The target is a pectinesterase from Pentapetalae.

Target sequence: MDGAHASAVRVGGDASAHFFKDCYIEGTVDFIFGSGTSIYMNSEIHVIPGDPVAFITAQARSSDKETTGFIFVHCSVTGSGQTAYLGRSWFPYGRVIFVNTFLSDVVNPEGWSDKMKPSNDRTSFFGEFKNEGPGSKTDKRVTFAKQLSEEEAKPFISLGFIDASSWLMPPPKL

Starting minibinder sequence: MEAKYLEDPKIIVEKKDGKYYLTIELHLEIDGEKTYVLIRFKELESEEEVEAQIKNGIEIIII

Modelled complex:
Amino acid sequence: MDGAHASAVRVGGDASAHFFKDCYIEGTVDFIFGSGTSIYMNSEIHVIPGDPVAFITAQARSSDKETTGFIFVHCSVTGSGQTAYLGRSWFPYGRVIFVNTFLSDVVNPEGWSDKMKPSNDRTSFFGEFKNEGPGSKTDKRVTFAKQLSEEEAKPFISLGFIDASSWLMPPPKL
Amino acid sequence: MEAKYLEDPKIIVEKKDGKYYLTIELHLEIDGEKTYVLIRFKELESEEEVEAQIKNGIEIIII
């Protein structure tokens, strides 16, 4: 199932997880994408203006049986003066989750984009939980954005025990 | 999604106070759109860890 596309931060689609802790990552369009699993912890994700807009992620999970996805935990999404989406729905089962993350006002109030493939709204998993900052307001979010309950978010936010047993390889030592 | 390098990756390794800082800078074309990415790994513990992140970063990004 590796129709592999390279990107700035492309994550392979096998069982391996890639961990980015204490990193600084900046980019413009789909600069975090691929069909694999990656976890970003205590990292800054800096959005550089895109033309006409910026997109942080484009996760390419292709079925509901795959365990892959992108998780951002205790991160900061930074930038200014630009409308940016947390991600866009390129593939039917794309999965991206932001938890306990600061979202600056660079984040578009709609949060997520489906303008390329609106039929994917039904199968994508774009989740948010206990984020903060001006970009974290949810009253204008698109309907397919998921505001997670504490129980739904718990597997992704057990930081002392961020743990691949639920869907990922074991995380690196923190 | 298809991507290719627009120029060779830039890789910078710095050592400070016994720790390593790795910067990878890429200029890519993803599905016909140009994009720019910079990744900075902070406080890596050893040359082996730096080499592993370079390999992982290149493999993740280049395919």

All structures here are predicted, and every binding outcome is computed from them rather than measured.

## Variant 1: L38V

L38V shortens Leu38, which lies in the binder's fourth strand, rests against target Tyr24 and Glu26, and pairs with the Glu26 backbone. The variant is predicted to be affinity-reducing, so the starting design remains the template, the best design so far and the basis for the next edit. No reliable bound arrangement emerges for Val38. Leucine's reach or shape may matter, but there are no new contacts with which to test that idea.

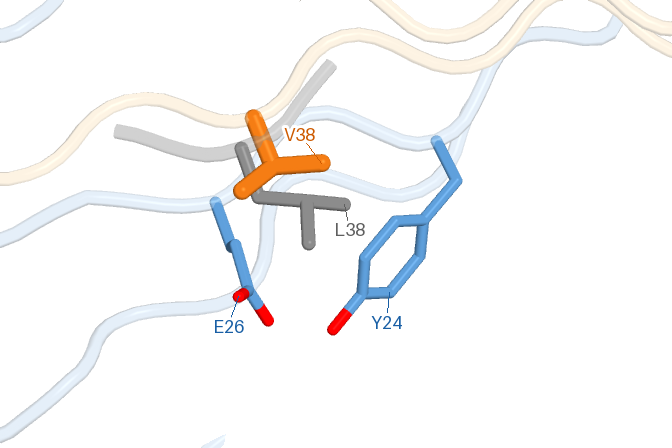
L38V beside target Tyr24 and Glu26, with the old side chain in gray, the new one in orange and target residues in blue. In every panel, a dashed line is a polar contact in that particular model; a bond that most other predictions lack is treated as absent in the text.

## Variant 2: I30Y

I30Y puts an aromatic ring in the third strand, where binder Ile30 touches target Phe33. Introducing it leaves the predicted affinity about the same, and the template stands. Tyr30 finds no steady partner, the binder shifts, and its Ile60 leaves target Val11. The original Phe33 contact therefore seems dispensable in this setting.

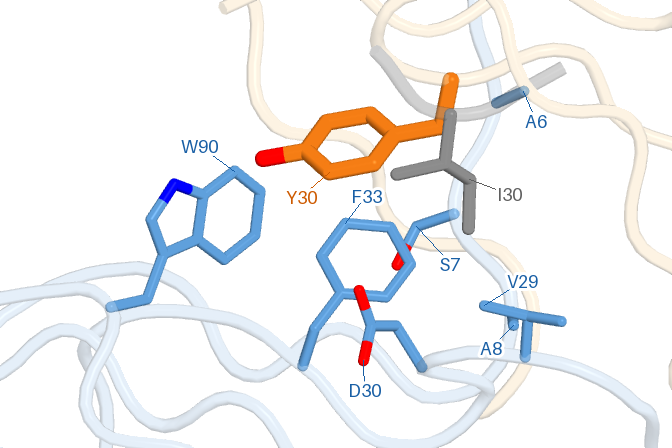
I30Y with target residues including Val29, Asp30, Phe33 and Trp90.

## Variant 3: V37A

V37A trims a fourth-strand valine that sits against target Ala8 and Phe31. Introduced into the binder, it gives a modelled affinity that is essentially conserved, and it is not retained. Ala37 only grazes target Glu26, Gly27 and Phe31. As the binder shifts, its Thr35 settles against target Val29 and its Ile60 loses target Val11, so rearrangement may offset the missing bulk.

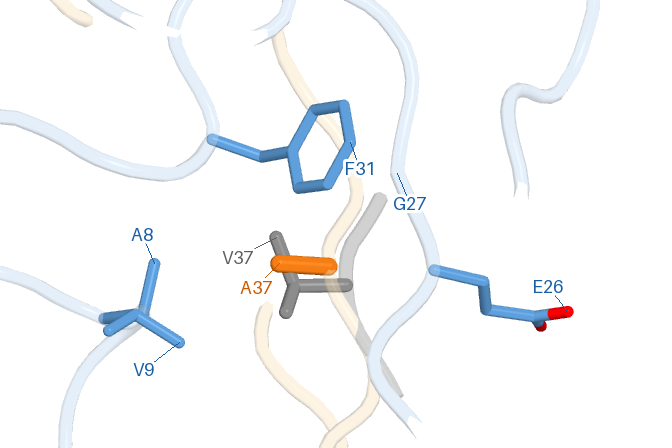
V37A with target Ala8, Val9, Glu26, Gly27 and Phe31.

## Variant 4: M1L

M1L replaces the binder's N-terminal loop residue, which contacts target Phe33 and Trp90 and hydrogen-bonds through its backbone to target His5. The computed consequence for complex formation is no clear difference, and the template is unchanged. Leu1 keeps the aromatic contacts but not the hydrogen bond, while a shift draws binder Ile60 away from target Val11 and His18. Either hydrophobic side chain appears adequate against these rings.

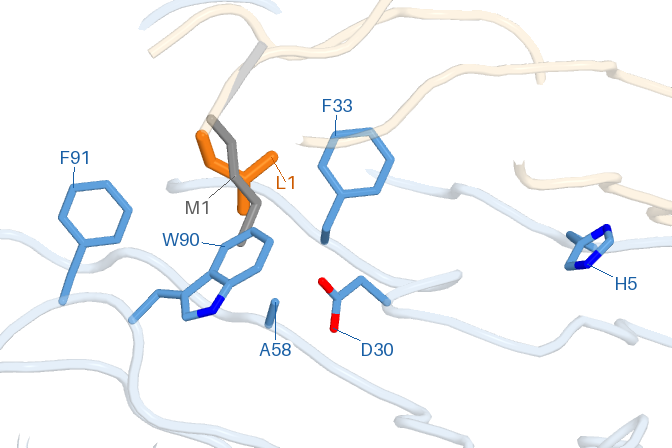
M1L with target residues including His5, Phe33, Trp90 and Phe91.

## Variant 5: L26F and I60A

L26F enlarges a third-strand residue that just brushes target Ala8. I60A shrinks a helix residue that contacts target Val9, Arg10, Val11, His18 and Phe20 and pairs with the Arg10 backbone. Together they are predicted to be affinity-enhancing, and this variant becomes the template.

Phe26 has no steady target contact, and Ala60 keeps only His18 and Phe20. The binder repositions, bringing its Leu28, Thr35 and Phe41 against target Phe33, Val29 and Ala6, respectively, while its Val37 and Ile39 leave target Ala8 and Val9. The benefit probably comes from this new seating, and cannot be assigned to either edit alone.

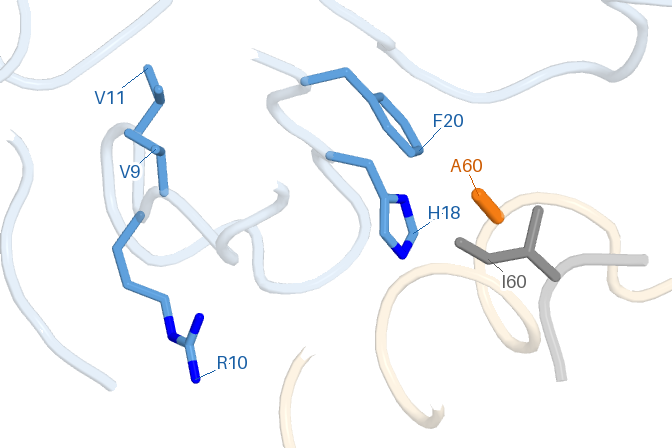
I60A with target Val9, Arg10, Val11, His18 and Phe20.

## Variant 6: V37Y and E45G

V37Y enlarges the strand residue facing target Phe31, and E45G removes a loop side chain at a position that scarcely reaches target Met1. Introducing both decreases the predicted affinity, and neither is kept. Tyr37 contacts target Ile25 and Phe31, Gly45 has no steady partner, and binder Tyr36 gains backbone hydrogen bonding to target Thr28. These contacts do not explain the loss, which might reflect either tyrosine's bulk or glycine's flexibility.

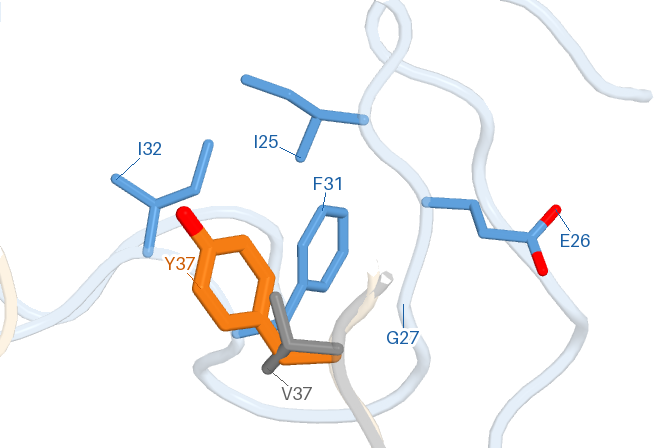
V37Y with target residues including Ile25, Phe31 and Ile32.

## Variant 7: I30L

I30L moves the branch point of the third-strand side chain that meets target Phe33. Introduced into the template, it gives a predicted affinity that is largely conserved, so isoleucine stays. Leu30 touches target Asp30 as well as Phe33, and binder Tyr36 gains backbone pairing with target Thr28. Taken with I30Y, this suggests a position that tolerates varied shapes.

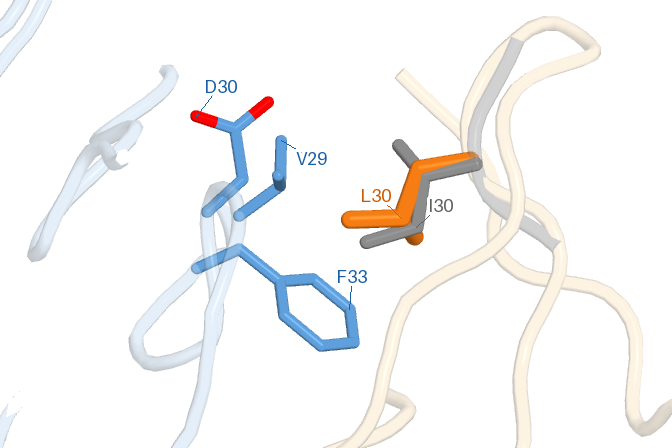
I30L with target Val29, Asp30 and Phe33.

## Variant 8: Q53S

Q53S shortens binder Gln53, a helix residue that leans on target Ala6 and hydrogen-bonds to its backbone. The modelled consequence for complex formation is a gain, and the edit joins the template. Ser53 only skims target His5 and Ala6, but binder Phe41 and Leu44 now rest against target Ala4. A smaller residue may let the target's N-terminal segment lie closer to the fourth strand, outweighing the lost hydrogen bond.

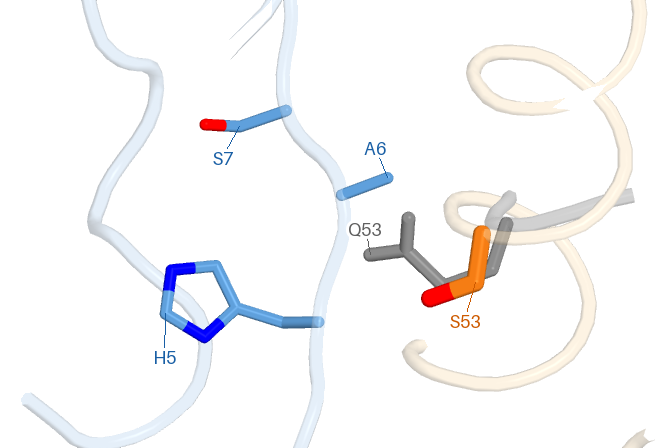
Q53S with target His5, Ala6 and Ser7.

## Variant 9: I61L and I63M

I61L alters a helix residue lying against target Phe33, and I63M alters the C-terminal loop residue, which lightly touches target His18, Phe33, Gly34 and Ser35. The prediction classes the pair as affinity-reducing, and both are dropped. Leu61 still meets Phe33, whereas Met63 has no steady contact. Binder Phe41 loses target Ala4 and His5, and binder Lys42 loses its backbone pairing with Ala4. This loosening elsewhere may explain the result, although the responsible edit is not isolated.

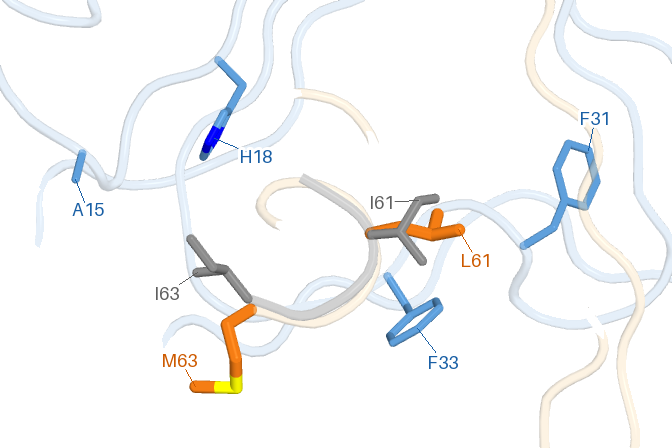
I61L and I63M with target Ala15, His18, Phe31 and Phe33.

## Variant 10: L44T

L44T places a smaller, polar residue in the fourth strand, where binder Leu44 contacts target Ala4. Introducing it leaves the computed affinity roughly unchanged, and the template keeps leucine. Thr44 makes no steady contact. Binder Lys42 gains a salt bridge to target Asp22, and binder Asn56 a hydrogen bond to the target Phe19 backbone, while the losses include the hydrogen bond from binder Tyr36 to target Glu26. These changes plausibly cancel.

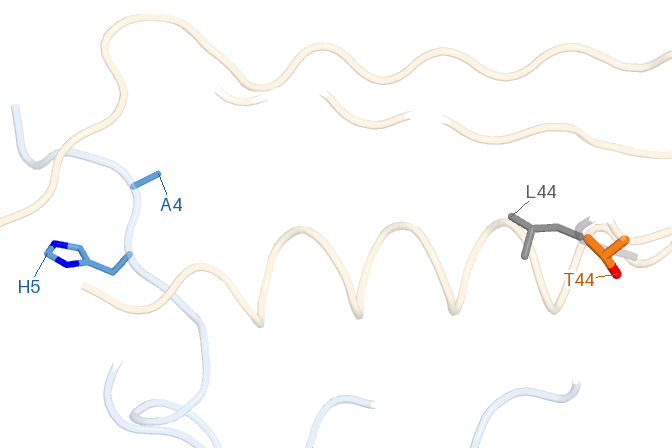
L44T with target Ala4 and His5.

## Variant 11: L38F

L38F enlarges the strand leucine that lies across target Tyr24 and Glu26 and pairs with the Glu26 backbone. Introduced into the binder, it gives a predicted affinity that is severely compromised, and it is discarded. Phe38 keeps the same partners and backbone pairing, so the contacts alone do not account for the drop. Since valine also fares worse, the site probably suits leucine's particular size and shape, with hydrophobicity alone being insufficient.

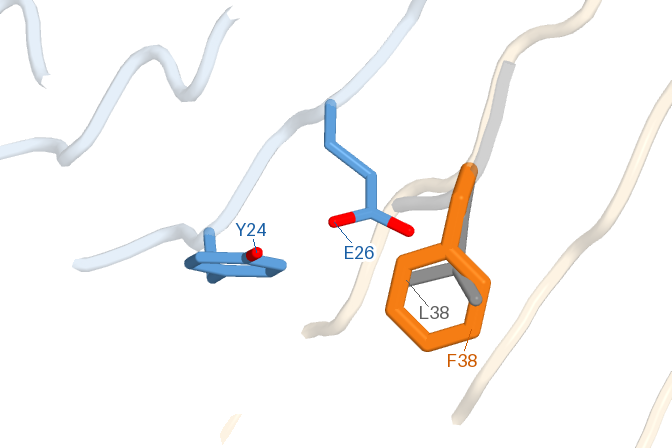
L38F with target Tyr24 and Glu26.

## Variant 12: K42V

K42V replaces a fourth-strand lysine whose backbone pairs with target Ala4. The expected consequence for complex formation is a loss, and lysine stays. Val42 pairs with target Ala6 instead, and binder Tyr36 loses its hydrogen bond to target Glu26. Valine generally suits strands, but here it may encourage a less favorable alignment with the target's N-terminal segment.

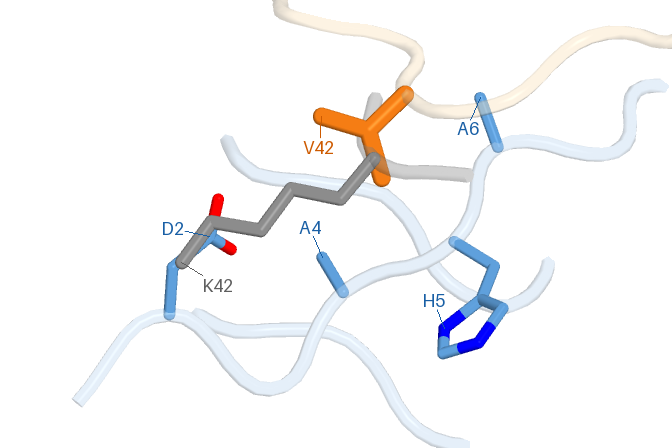
K42V with target Asp2, Ala4, His5 and Ala6.

## Variant 13: E33Q and E43K

E33Q neutralizes a fourth-strand glutamate that forms a salt bridge with target Arg88 but lies near the like-charged target Asp30. E43K reverses a charge in the same strand, at a position that grazes target Gly3. The variant is predicted to be affinity-neutral and is not carried forward. Gln33 rests on target Val29, Lys43 brushes target Asp2 and Gly3, and binder Tyr36 gains a backbone hydrogen bond to target Thr28. Removing attraction and repulsion together may balance out, though the two edits are not tested separately.

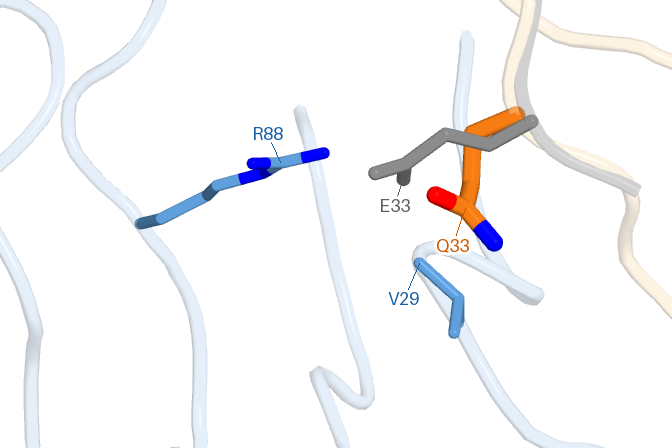
E33Q with target Val29 and Arg88.

## Variant 14: T35F

T35F replaces a fourth-strand threonine that hydrogen-bonds to target Thr28 and the Val29 backbone while nestling against Val29. Introducing it greatly decreases the predicted affinity, and the template is retained. Phe35 contacts target Ser7 instead, and the binder shifts. Its Ala3 and Leu28 lose target Phe33, although its Asn56 gains contacts with target Phe19 and Phe20. The target loop probably favors a small hydroxyl-bearing residue, whose hydrogen bonds a phenyl ring cannot supply.

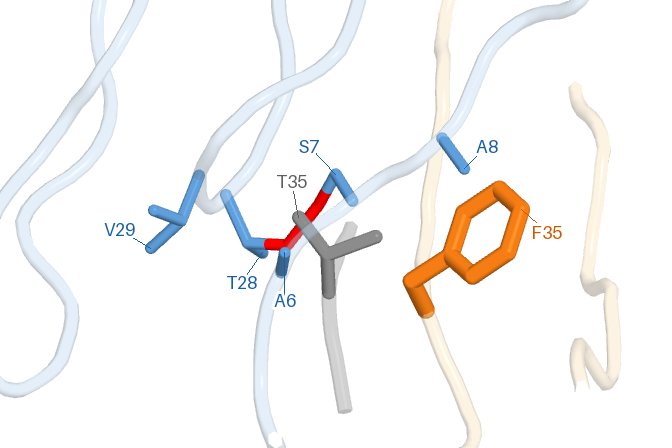
T35F with target Ala6, Ser7, Ala8, Thr28 and Val29.

## Variant 15: N56I

N56I removes the amide of helix residue Asn56, which touches target Ala6 and Ser7 and hydrogen-bonds to the Ala6 backbone. Introduced into the binder, it gives a modelled affinity that is improved, and the variant becomes the template. Ile56 retains those neighbors and extends to target Ala8, His18 and Phe20. Broader nonpolar contact appears to outweigh both the hydrogen bond and the packing lost by binder Phe41 on target His5 and binder Glu59 on target His18.

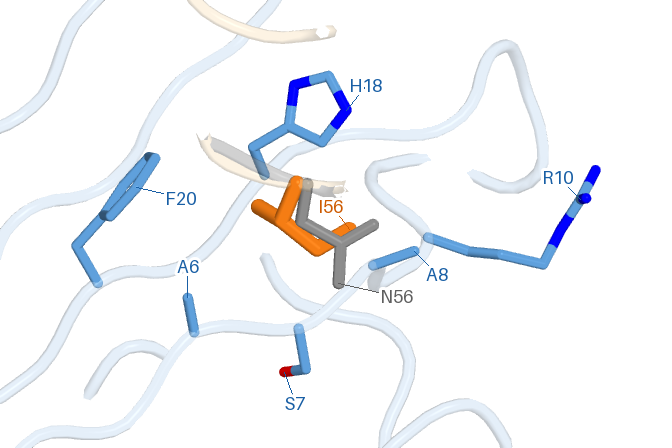
N56I with target Ala6, Ser7, Ala8, Arg10, His18 and Phe20.

## Variant 16: R40M

R40M removes the charge of a fourth-strand arginine that lies along target Tyr24 and pairs with its backbone. The predicted consequence for complex formation is a large loss, so arginine stays. Met40 preserves both interactions, and binder Glu59 regains packing against target His18, leaving the drop unexplained by contacts. One possibility is that arginine offers an electrostatic or cation–π attraction that methionine lacks.

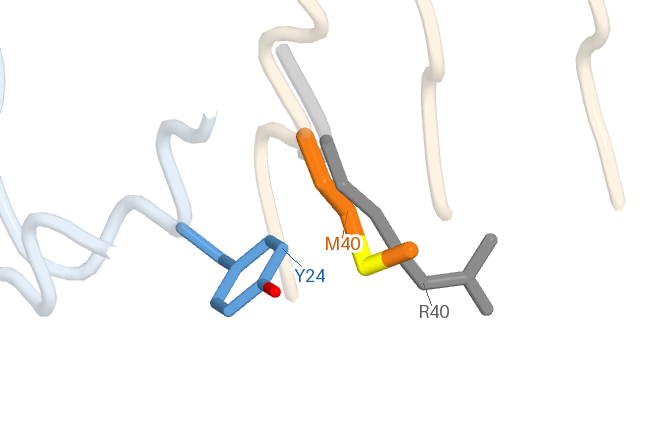
R40M with target Tyr24.

## Variant 17: E59R

E59R reverses the charge of a helix glutamate that hydrogen-bonds to target His18. The edit is computed to be affinity-reducing and is not adopted. Arg59 makes only glancing contact with His18, suggesting that the histidine is better served by a hydrogen-bond acceptor than by a long, positively charged donor.

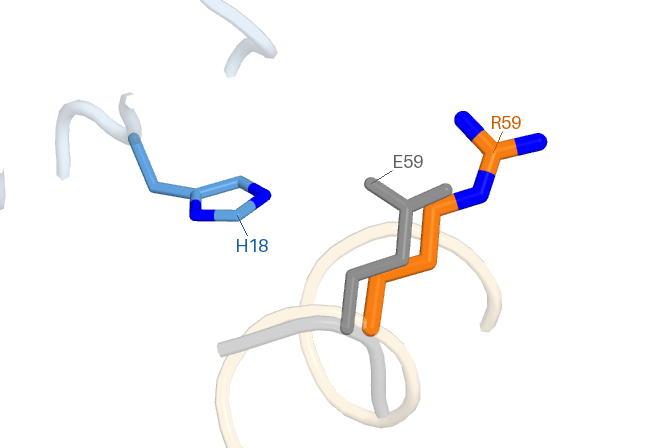
E59R with target His18.

## The resulting design and the target's preferences

The best design is variant 15, which carries L26F, Q53S, N56I and I60A. Its interface is confidently modelled, and it is predicted to bind far better than the starting design.

Final sequence: MEAKYLEDPKIIVEKKDGKYYLTIEFHLEIDGEKTYVLIRFKELESEEEVEASIKIGIEAIII

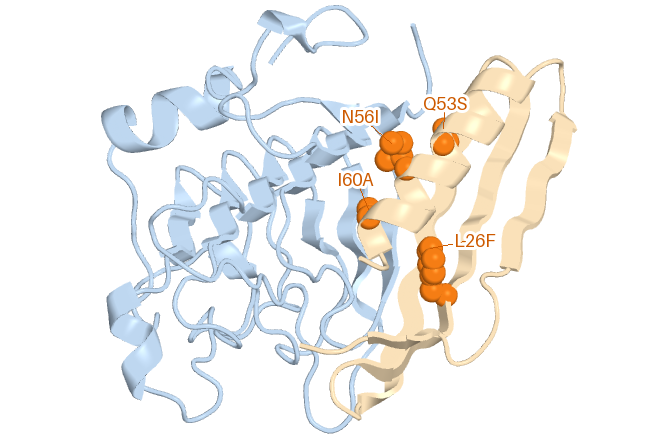
The whole final complex, with the target in pale blue, the binder in pale orange and side chains that differ from the start as orange spheres.

The predictions favor a binder whose fourth strand pairs with the target backbone, with Tyr36, Leu38, Arg40 and Lys42 meeting target Thr28, Glu26, Tyr24 and Ala4, respectively. Side chains matter even where that pairing survives. The preferred residues are a small, hydroxyl-bearing threonine at binder position 35, leucine at 38, arginine at 40 and lysine rather than valine at 42. Phenylalanine at 35 or 38 and methionine at 40 carry the largest predicted penalties, and valine at 38 is also best avoided.

In the binder's helix, the predictions favor a small residue at 53, a branched hydrophobic one at 56 reaching target His18 and Phe20, and glutamate over arginine at 59. Alanine at 60 is supported only in combination with Phe26. Hydrophobic binder residues, including Met1, Leu28, Ile30 and Ile61, surround target Phe33, and positions 1 and 30 tolerate the alternatives tried. Overall, the modelled target rewards a closely matched strand beside a helix that supplies nonpolar contact without excess bulk.